Interviewer: The starting design is this antibody Fv: VH: EVQLQQSGPVLVKPGASVKISCKASGYTFTDYAIHWVRQSNGKSLEWIGRIATVSLYISYKHNFKDKASLTVDKSSSTAYMELHSLTSEDSAVYYCARDGDFYWGQGTTLTVSS VL: QAVVTQESALTTSPGETVTLTCRSSTGIKIFLAMVNWVQEKPDHLFTGLIAGTSKRVPGVPARFSGSLIGDKAALTITGAQTEDEAIYFCALYLGSFMVFGGGTKLTVL

Its target is a putative endonuclease from Alphaproteobacteria: MEEQAFVYIMASGFNGTIYLGSTLNLAKRVWEHRNAVVAGFTKKYDCKLLVWYELAGSWEAARQRELHMKEWKRDWKLREINGFNPSWDDLYDRIALP

Backbone model:
Amino acid sequence: MEEQAFVYIMASGFNGTIYLGSTLNLAKRVWEHRNAVVAGFTKKYDCKLLVWYELAGSWEAARQRELHMKEWKRDWKLREINGFNPSWDDLYDRIALP
Amino acid sequence: EVQLQQSGPVLVKPGASVKISCKASGYTFTDYAIHWVRQSNGKSLEWIGRIATVSLYISYKHNFKDKASLTVDKSSSTAYMELHSLTSEDSAVYYCARDGDFYWGQGTTLTVSS
Amino acid sequence: QAVVTQESALTTSPGETVTLTCRSSTGIKIFLAMVNWVQEKPDHLFTGLIAGTSKRVPGVPARFSGSLIGDKAALTITGAQTEDEAIYFCALYLGSFMVFGGGTKLTVL
Repeated sequence: MEEQAFVYIMASGFNGTIYLGSTLNLAKRVWEHRNAVVAGFTKKYDCKLLVWYELAGSWEAARQRELHMKEWKRDWKLREINGFNPSWDDLYDRIALP
Repeated sequence: EVQLQQSGPVLVKPGASVKISCKASGYTFTDYAIHWVRQSNGKSLEWIGRIATVSLYISYKHNFKDKASLTVDKSSSTAYMELHSLTSEDSAVYYCARDGDFYWGQGTTLTVSS
Repeated sequence: QAVVTQESALTTSPGETVTLTCRSSTGIKIFLAMVNWVQEKPDHLFTGLIAGTSKRVPGVPARFSGSLIGDKAALTITGAQTEDEAIYFCALYLGSFMVFGGGTKLTVL
């Protein structure tokens, strides 16, 4: 029984500080970042906007994708965001829909 | 003005390979990925794949992974798609499109005729 | 993978508001995708209209808007014009891949 795995990027704002992660529950994980209930990078740098995500075929695929993208230069990640979400809209409210 | 200029129409025999070009202008080529899409007669659009022009990361639709090879030449601001082992089922109009606001090329007609 | 469903054809009149819809039939919810809308006019002329579900591409007339309505993405043309007669495709952009709908032929009488 496979859950939907995602790689995602949180941001502090347009062209702001970004955080890359992976999860099996996108809505819950993003909620945790938005409400600062977990210690770490996104709480420290106020990365509360969901600006990018990618569906993966499995948890292992999401994990490998995250590891590869963590080696990327910041500018390469910004280009992925600009291509996917040109307005840098916060995508949380739409993914939290029932 | 963003423009994507594709190479001209191609007529080939089954089994051949072809390389379609997509030259970008009006923006910084490495700022956006390039998508490739085809439209077969009487069918909807099929997404083929995407190449990130800076990182060179490539994603293919599963059924095109062995059919298409995506490359770029940053120095000429040109993306390429090579299509292999062509059959009549591959006859279509092929398009490149820029990521982001999705500017489209004019299309390249490929005819595979025995 | 997802099957993307659009109305096959719609008819409207100049000045009327028409809404074209796009939904995912299995597996992937529409709100998990960034939805692009593309217009095809005669001689295979493709023009991007909407990117990122709701962002109008620069140069596209203000009468075109994109949104999410329930389980569907929608392209709304407010005050349709005769030149809007075309085929409209939606595409679900999921980061790693993209899936096109079958297209809606819009007739403006």

How do they sit together?

Designer: Numbering runs sequentially along each chain, with H: and L: marking heavy and light residues and target residues unprefixed. The heavy loops cover the helix carrying Trp76, Arg79, Glu80 and Gly83. The light loops reach Phe84, the Tyr53–Leu55 strand and the Arg94 helix. All structures and binding changes here are computed, without experimental confirmation.

Interviewer: In CDR-L1, L:Leu32 rests against Phe6 and Ile95, its backbone hydrogen-bonded to Tyr53. Does swapping L:leucine 32 to isoleucine affect binding at all?

Designer: Not really, it's predicted to be neutral, so the parent, our best design so far, stays. Isoleucine keeps no steady contact, which leaves the tie unexplained.

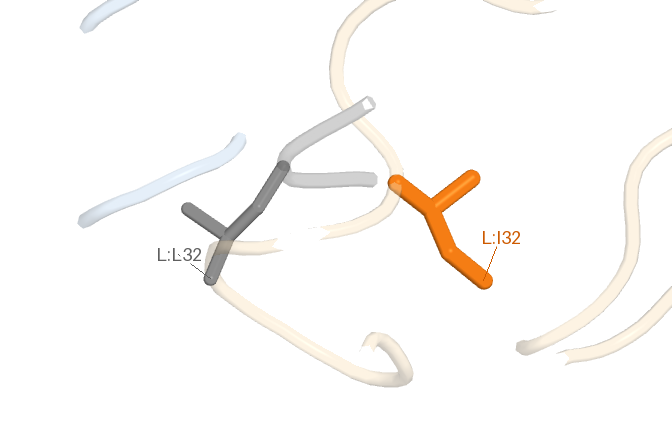
L:leucine 32 to isoleucine, with the old binder overlaid on the new pose, old side chain gray and new orange; target residues, elsewhere blue, are too distant to draw. The close-ups each come from a single predicted structure, whose polar contacts are dashed; a bond that most other predictions lack is treated as absent in the text.

Interviewer: In CDR-L3, L:Ser96 touches Glu54 and hydrogen-bonds to Leu55's backbone. Does L:serine 96 to valine hold the target more firmly?

Designer: No, less firmly in the model. Valine still touches Glu54, but probably misses the hydroxyl's bond to the strand.

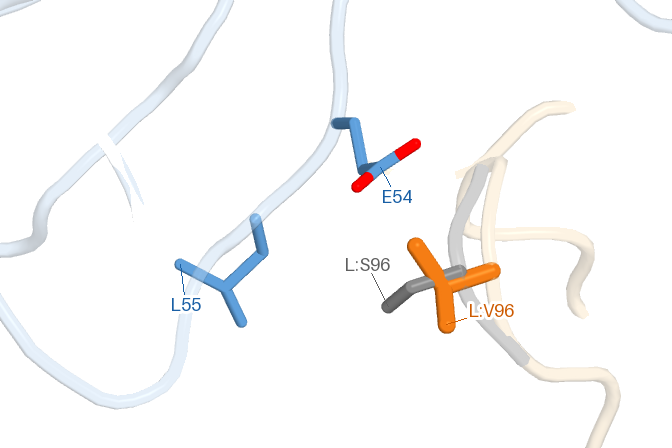
L:serine 96 to valine, with Glu54 and Leu55.

Interviewer: In CDR-H3, H:Asp99 lies against Gly83. Where does H:aspartate 99 to leucine stand?

Designer: Far behind the parent in predicted binding, with no reliable pose. Aspartate's charge or shape may support the loop.

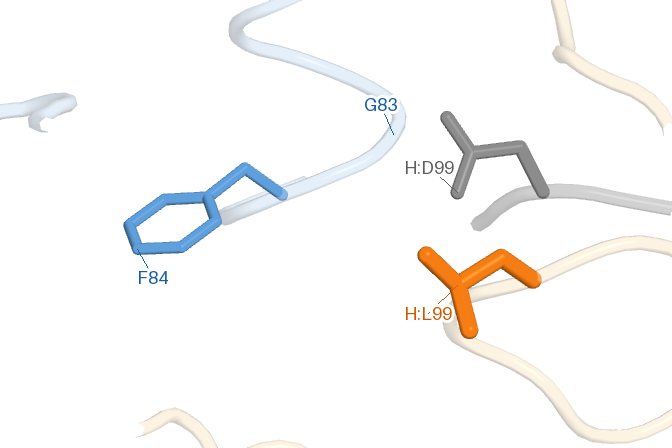
H:aspartate 99 to leucine, with Gly83 and Phe84.

Interviewer: L:Gly27's backbone bonds to Gln4, and L:Ser54 in CDR-L2 grazes Asp89. Do L:glycine 27 to lysine and L:serine 54 to lysine change anything?

Designer: Yes, they strengthen predicted binding, and both join the parent. L:Lys27 keeps the bond, L:Lys54 has no steady partner, and L:Ser96 gains a hydrogen bond to Glu54. Positive charge may suit nearby acidic residues, though neither swap is isolated.

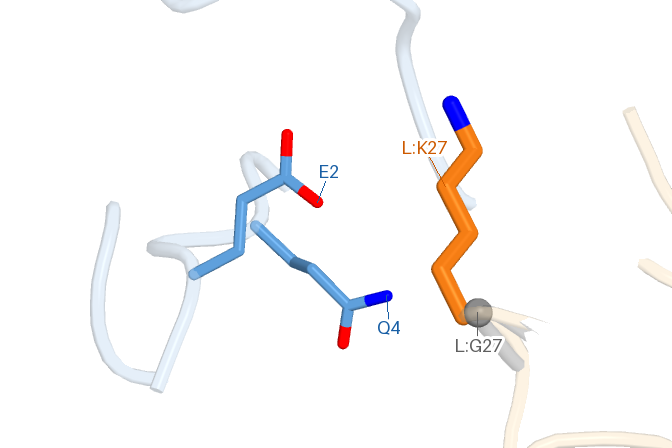
L:glycine 27 to lysine, with Glu2 and Gln4.

Interviewer: H:Asp31 in CDR-H1 salt-bridges Arg79, while L:Met34 nestles against Phe84, Asn85 and Leu91. Is the grip firmer with H:aspartate 31 to glutamate and L:methionine 34 to isoleucine?

Designer: No, it's modelled as looser. Glutamate only brushes Arg79, and branched isoleucine misses Asn85. Either loss could matter.

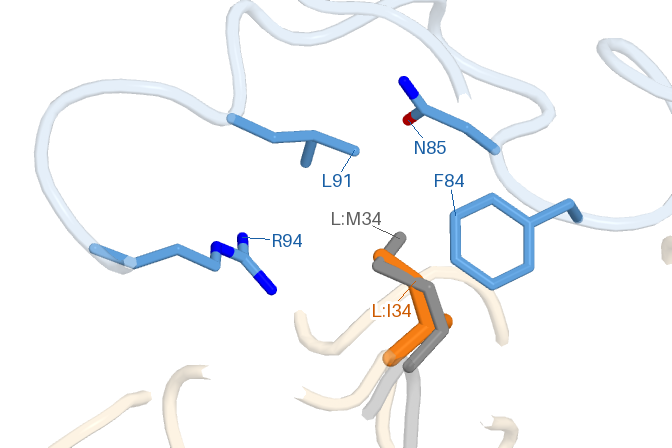
L:methionine 34 to isoleucine, with Phe84, Asn85, Leu91 and Arg94.

Interviewer: L:Phe31 leans on Arg94 and Ile95; its backbone bonds to Tyr53, and L:Ala33's to Arg94. Where do L:phenylalanine 31 to glycine and L:alanine 33 to phenylalanine put us?

Designer: Ahead, by prediction, and both carry forward. The new residues make only glancing contact, but L:Lys29 bonds to Leu97's backbone, and L:Leu32 and L:Leu94 settle against Tyr53. Some other contacts go, yet the loop may sit better overall.

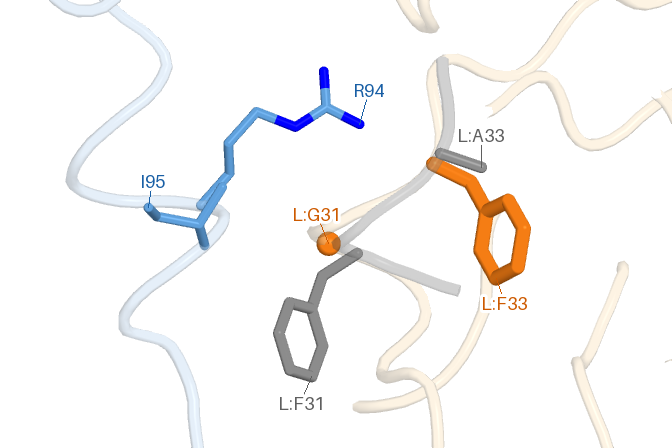
L:phenylalanine 31 to glycine and L:alanine 33 to phenylalanine, with Arg94 and Ile95.

Interviewer: In CDR-H2, H:Ser55 touches Trp72 and Trp76. Does H:serine 55 to glycine do anything?

Designer: Yes, computed binding strengthens, making this the parent. Glycine just skims Trp76, while H:Val54's backbone bonds to Arg79 and H:Tyr57 bonds to Glu54. Glycine's flexibility may let the loop resettle, outweighing the lost Arg79 contacts, including H:Asp31's salt bridge.

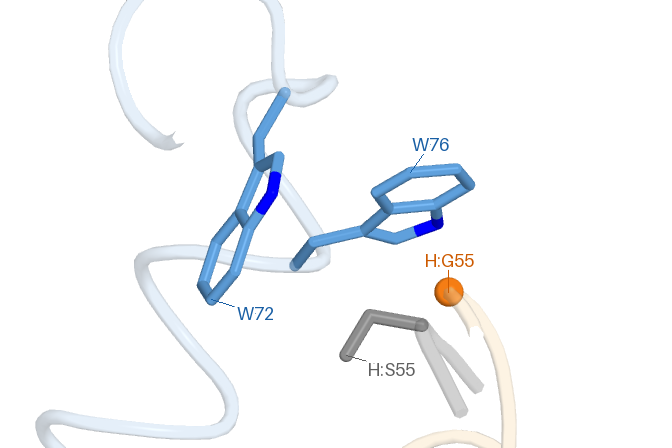
H:serine 55 to glycine, with Trp72 and Trp76.

Interviewer: H:Asp101 grazes Pro86, and L:Met34 now also reaches Arg94. Do H:aspartate 101 to leucine and L:methionine 34 to valine tighten the hold?

Designer: No, the expected hold is far weaker. Leucine finds no steady partner, valine keeps only Phe84, and H:Gly100 loses its backbone bond to Gly83. Valine may be too short, though either swap could be responsible.

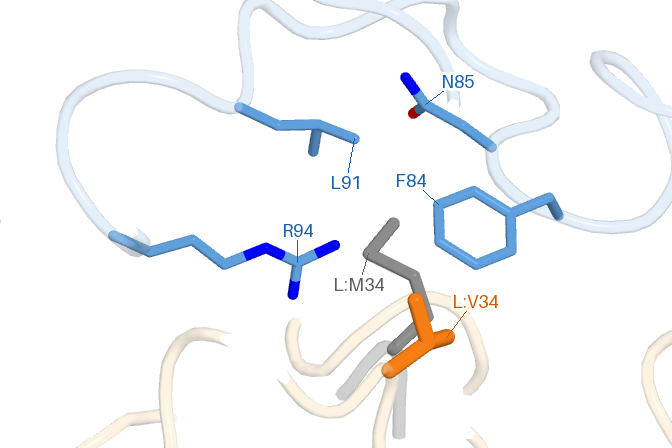
L:methionine 34 to valine, with Phe84, Asn85, Leu91 and Arg94.

Interviewer: In CDR-L2, L:Lys55 lies along Pro86 and Ser87. How does L:lysine 55 to glutamine compare?

Designer: It's predicted to trail the parent. Glutamine hydrogen-bonds to Ser87, which apparently cannot replace lysine's packing or charge.

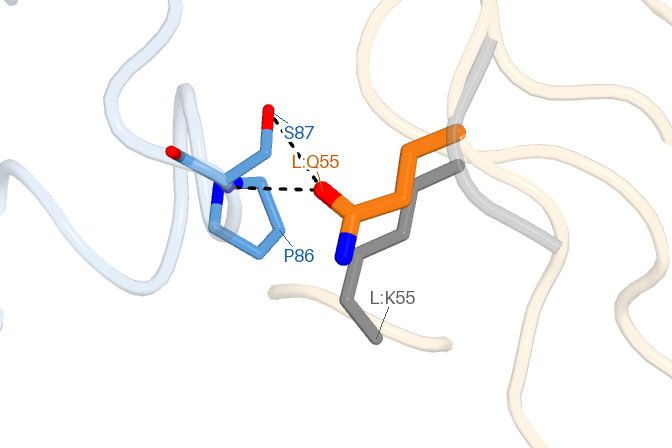
L:lysine 55 to glutamine, with Pro86 and Ser87.

Interviewer: L:Gly31 now has a backbone bond to Tyr53. Does L:glycine 31 to tyrosine make a difference?

Designer: Not really, it's neutral in the model, so glycine stays. Tyrosine adds contacts with Arg94 and Ile95, but L:Thr53 and L:Leu32 lose their packing there, perhaps an even trade.

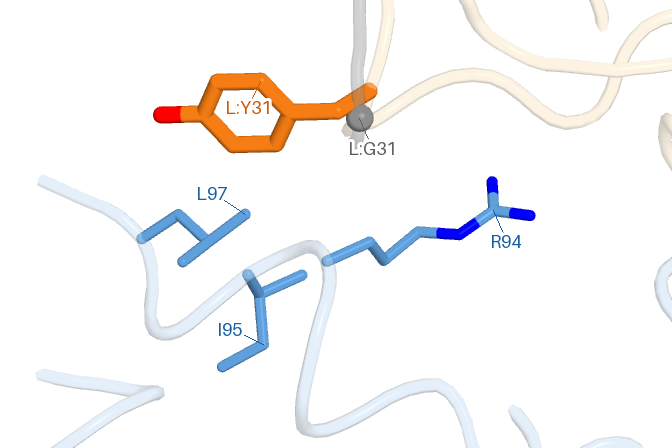
L:glycine 31 to tyrosine, with Arg94, Ile95 and Leu97.

Interviewer: H:Val54 meets Trp76 and bonds to Arg79, while L:Gly95 brushes Glu54. Is binding firmer with H:valine 54 to threonine and L:glycine 95 to arginine?

Designer: No, it's predicted to be much less firm. Threonine bonds to Arg79 but leaves Trp76, arginine engages Glu54 and Leu55, and H:Tyr57 loses Glu54 and Glu80. Lost hydrophobic packing or loop flexibility could explain it.

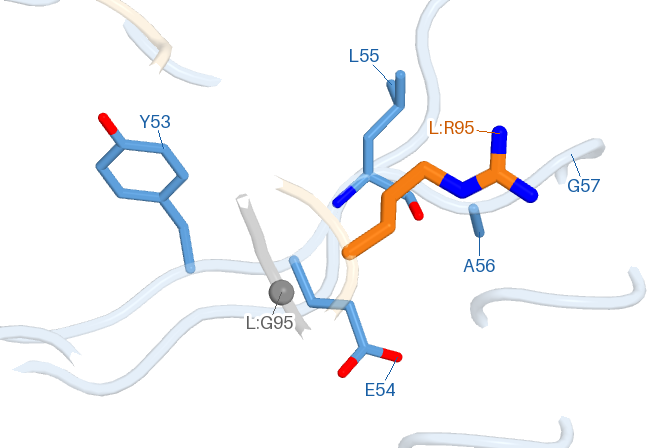
L:glycine 95 to arginine, with Tyr53 through Gly57.

Interviewer: L:Tyr93 covers Gly83 and Phe84, and L:Leu94 touches Tyr53. Where does a candidate with L:tyrosine 93 to leucine and L:leucine 94 to phenylalanine land?

Designer: Behind the parent in computed binding. L:Leu93 scarcely reaches Gly83 and Phe84, and L:Phe94 meets Leu55 instead of Tyr53. Losing the tyrosine ring may contribute.

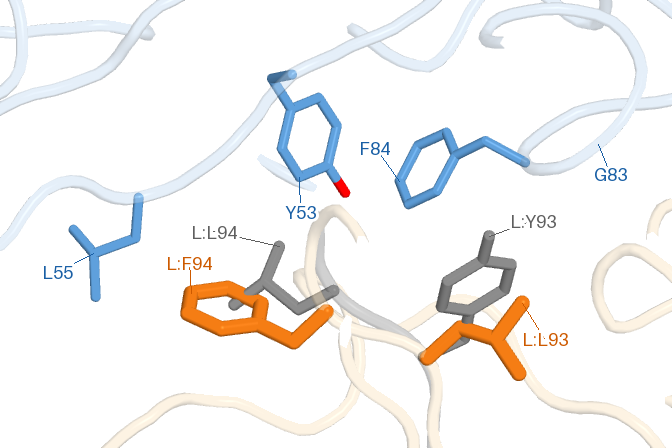
L:tyrosine 93 to leucine and L:leucine 94 to phenylalanine, with Tyr53, Leu55, Gly83 and Phe84.

Interviewer: At that same Tyr53 contact, does L:leucine 94 to isoleucine alter binding?

Designer: Not appreciably, the prediction says, so leucine remains. Isoleucine keeps Tyr53 and adds Leu55; similar size and hydrophobicity probably make the two interchangeable.

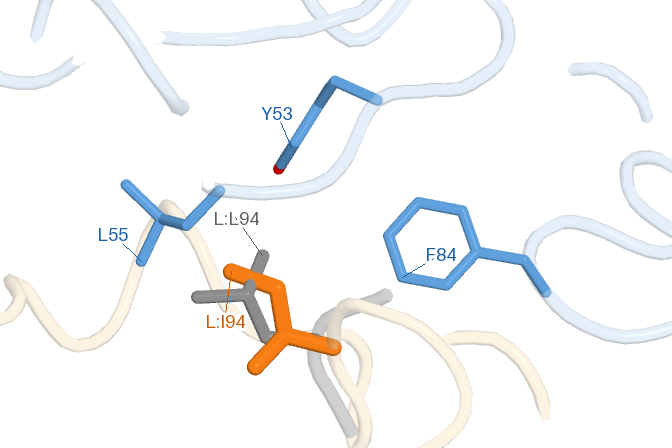
L:leucine 94 to isoleucine, with Tyr53, Leu55 and Phe84.

Interviewer: Returning to the contact with Pro86 and Ser87, does L:lysine 55 to arginine bind more firmly?

Designer: No, far less firmly as modelled. Arginine keeps only Pro86, and heavy-chain packing against Asn82 and Glu80 slips. Charge alone seems insufficient, so lysine's slender shape may matter.

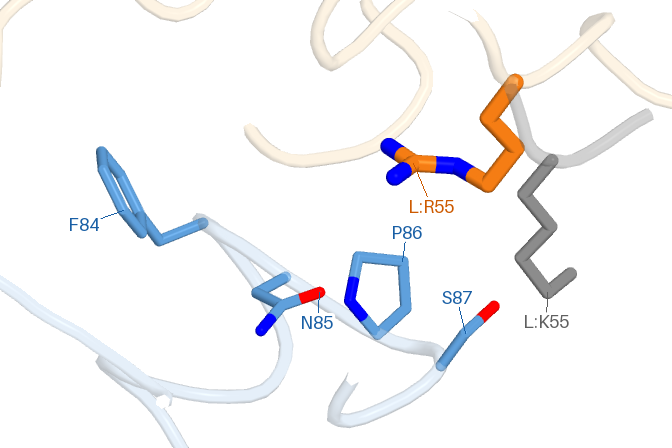
L:lysine 55 to arginine, with Phe84 through Ser87.

Interviewer: H:Asp99 meets Gly83, and L:Met34 spans Phe84, Asn85, Leu91 and Arg94. Where do H:aspartate 99 to serine and L:methionine 34 to phenylalanine stand?

Designer: Far behind, by prediction, without a trustworthy pose to explain why. The earlier leucine result suggests that losing aspartate could suffice, though the ring might also crowd the site.

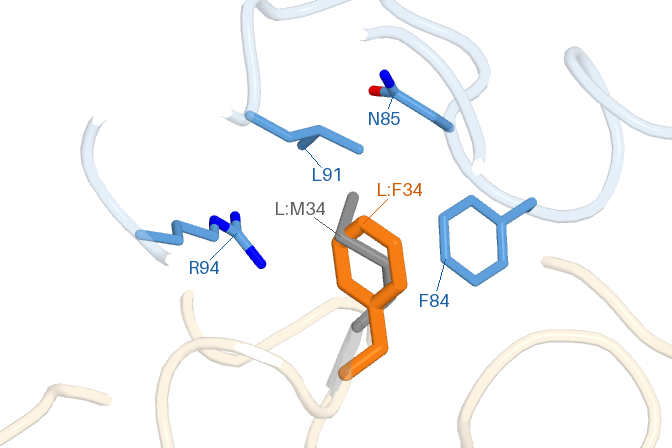
L:methionine 34 to phenylalanine, with Phe84, Asn85, Leu91 and Arg94.

Interviewer: H:Arg50 salt-bridges Glu80 near the like-charged Arg79, and L:Gly52 skims Phe84, Pro86 and Arg94. Do H:arginine 50 to lysine and L:glycine 52 to phenylalanine have any effect?

Designer: Yes, they greatly weaken predicted binding. The pose is uncertain, so a poorer salt bridge or a clashing ring is only a guess.

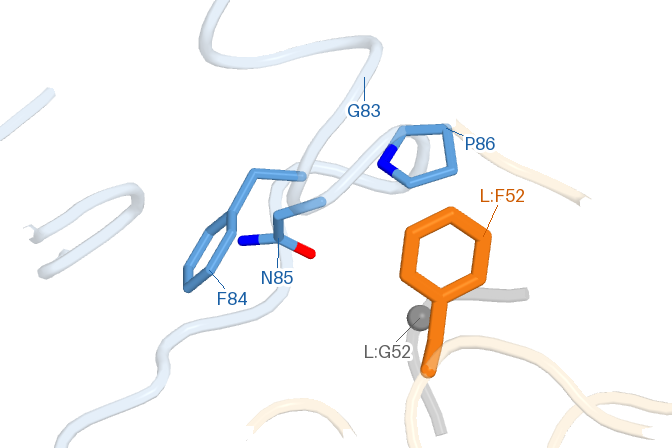
L:glycine 52 to phenylalanine, with Gly83 through Pro86.

Interviewer: H:Tyr32 rests on Asn82, and L:Met34 on the Phe84 patch. Is the target held more tightly after H:tyrosine 32 to phenylalanine and L:methionine 34 to asparagine?

Designer: No, much more loosely in the model. Phenylalanine keeps Asn82 and adds Gly83. Asparagine bonds to Arg94 and Phe84's backbone but abandons Asn85 and Leu91. Polar bonds may not repay the lost packing, though the swaps aren't separated.

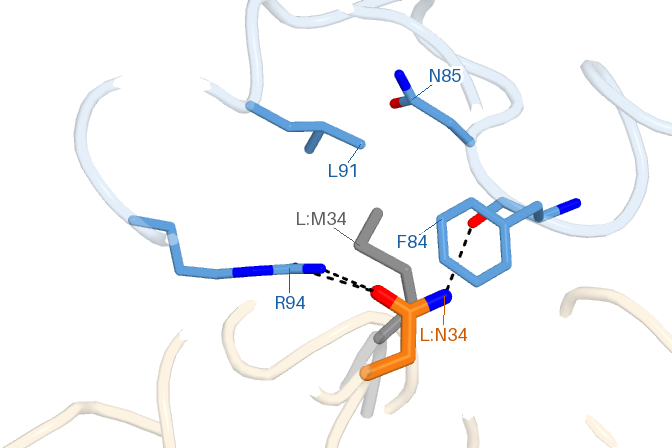
L:methionine 34 to asparagine, with Phe84, Asn85, Leu91 and Arg94.

Interviewer: Which candidate is best overall?

Designer: The one carrying L:Lys27, L:Gly31, L:Phe33, L:Lys54 and H:Gly55, predicted to bind far better than the start: VH: EVQLQQSGPVLVKPGASVKISCKASGYTFTDYAIHWVRQSNGKSLEWIGRIATVGLYISYKHNFKDKASLTVDKSSSTAYMELHSLTSEDSAVYYCARDGDFYWGQGTTLTVSS VL: QAVVTQESALTTSPGETVTLTCRSSTKIKIGLFMVNWVQEKPDHLFTGLIAGTKKRVPGVPARFSGSLIGDKAALTITGAQTEDEAIYFCALYLGSFMVFGGGTKLTVL

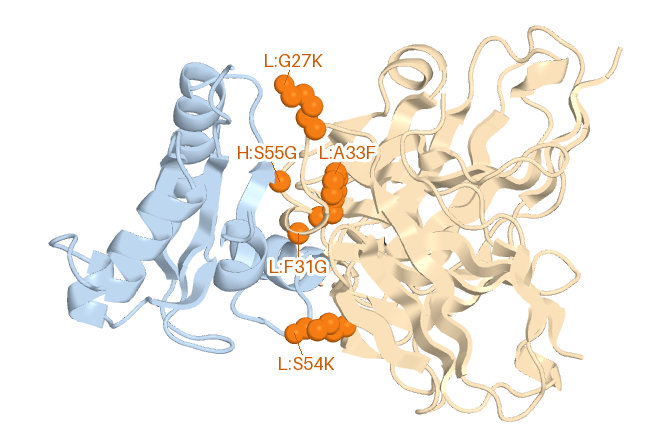
The final complex, target pale blue and binder pale orange, with side chains changed from the start as orange spheres.

Interviewer: So what does this target want from a binder?

Designer: The predictions favor surrounding Gly83 and Phe84 with aspartate at H:99, the backbone of H:Gly100, an aromatic at L:93 and flexible, hydrophobic methionine at L:34. On the flanks, they favor H:Arg50 at Glu80, H:Val54 on Trp76, lysine at L:55 along Pro86, a small hydroxyl at L:96 and an aliphatic side chain at L:94. The evidence for L:34, L:93, H:50 and H:54 comes only from paired swaps.

They also favor glycine at H:55, the lysine pair at L:27 and L:54, and L:Gly31 together with L:Phe33, none of which adds substantial contact of its own. They argue against replacing H:Asp99 or L:Lys55 and, more tentatively, against adding bulk at L:Gly52 or L:Gly95 or trading snug packing for extra hydrogen bonds.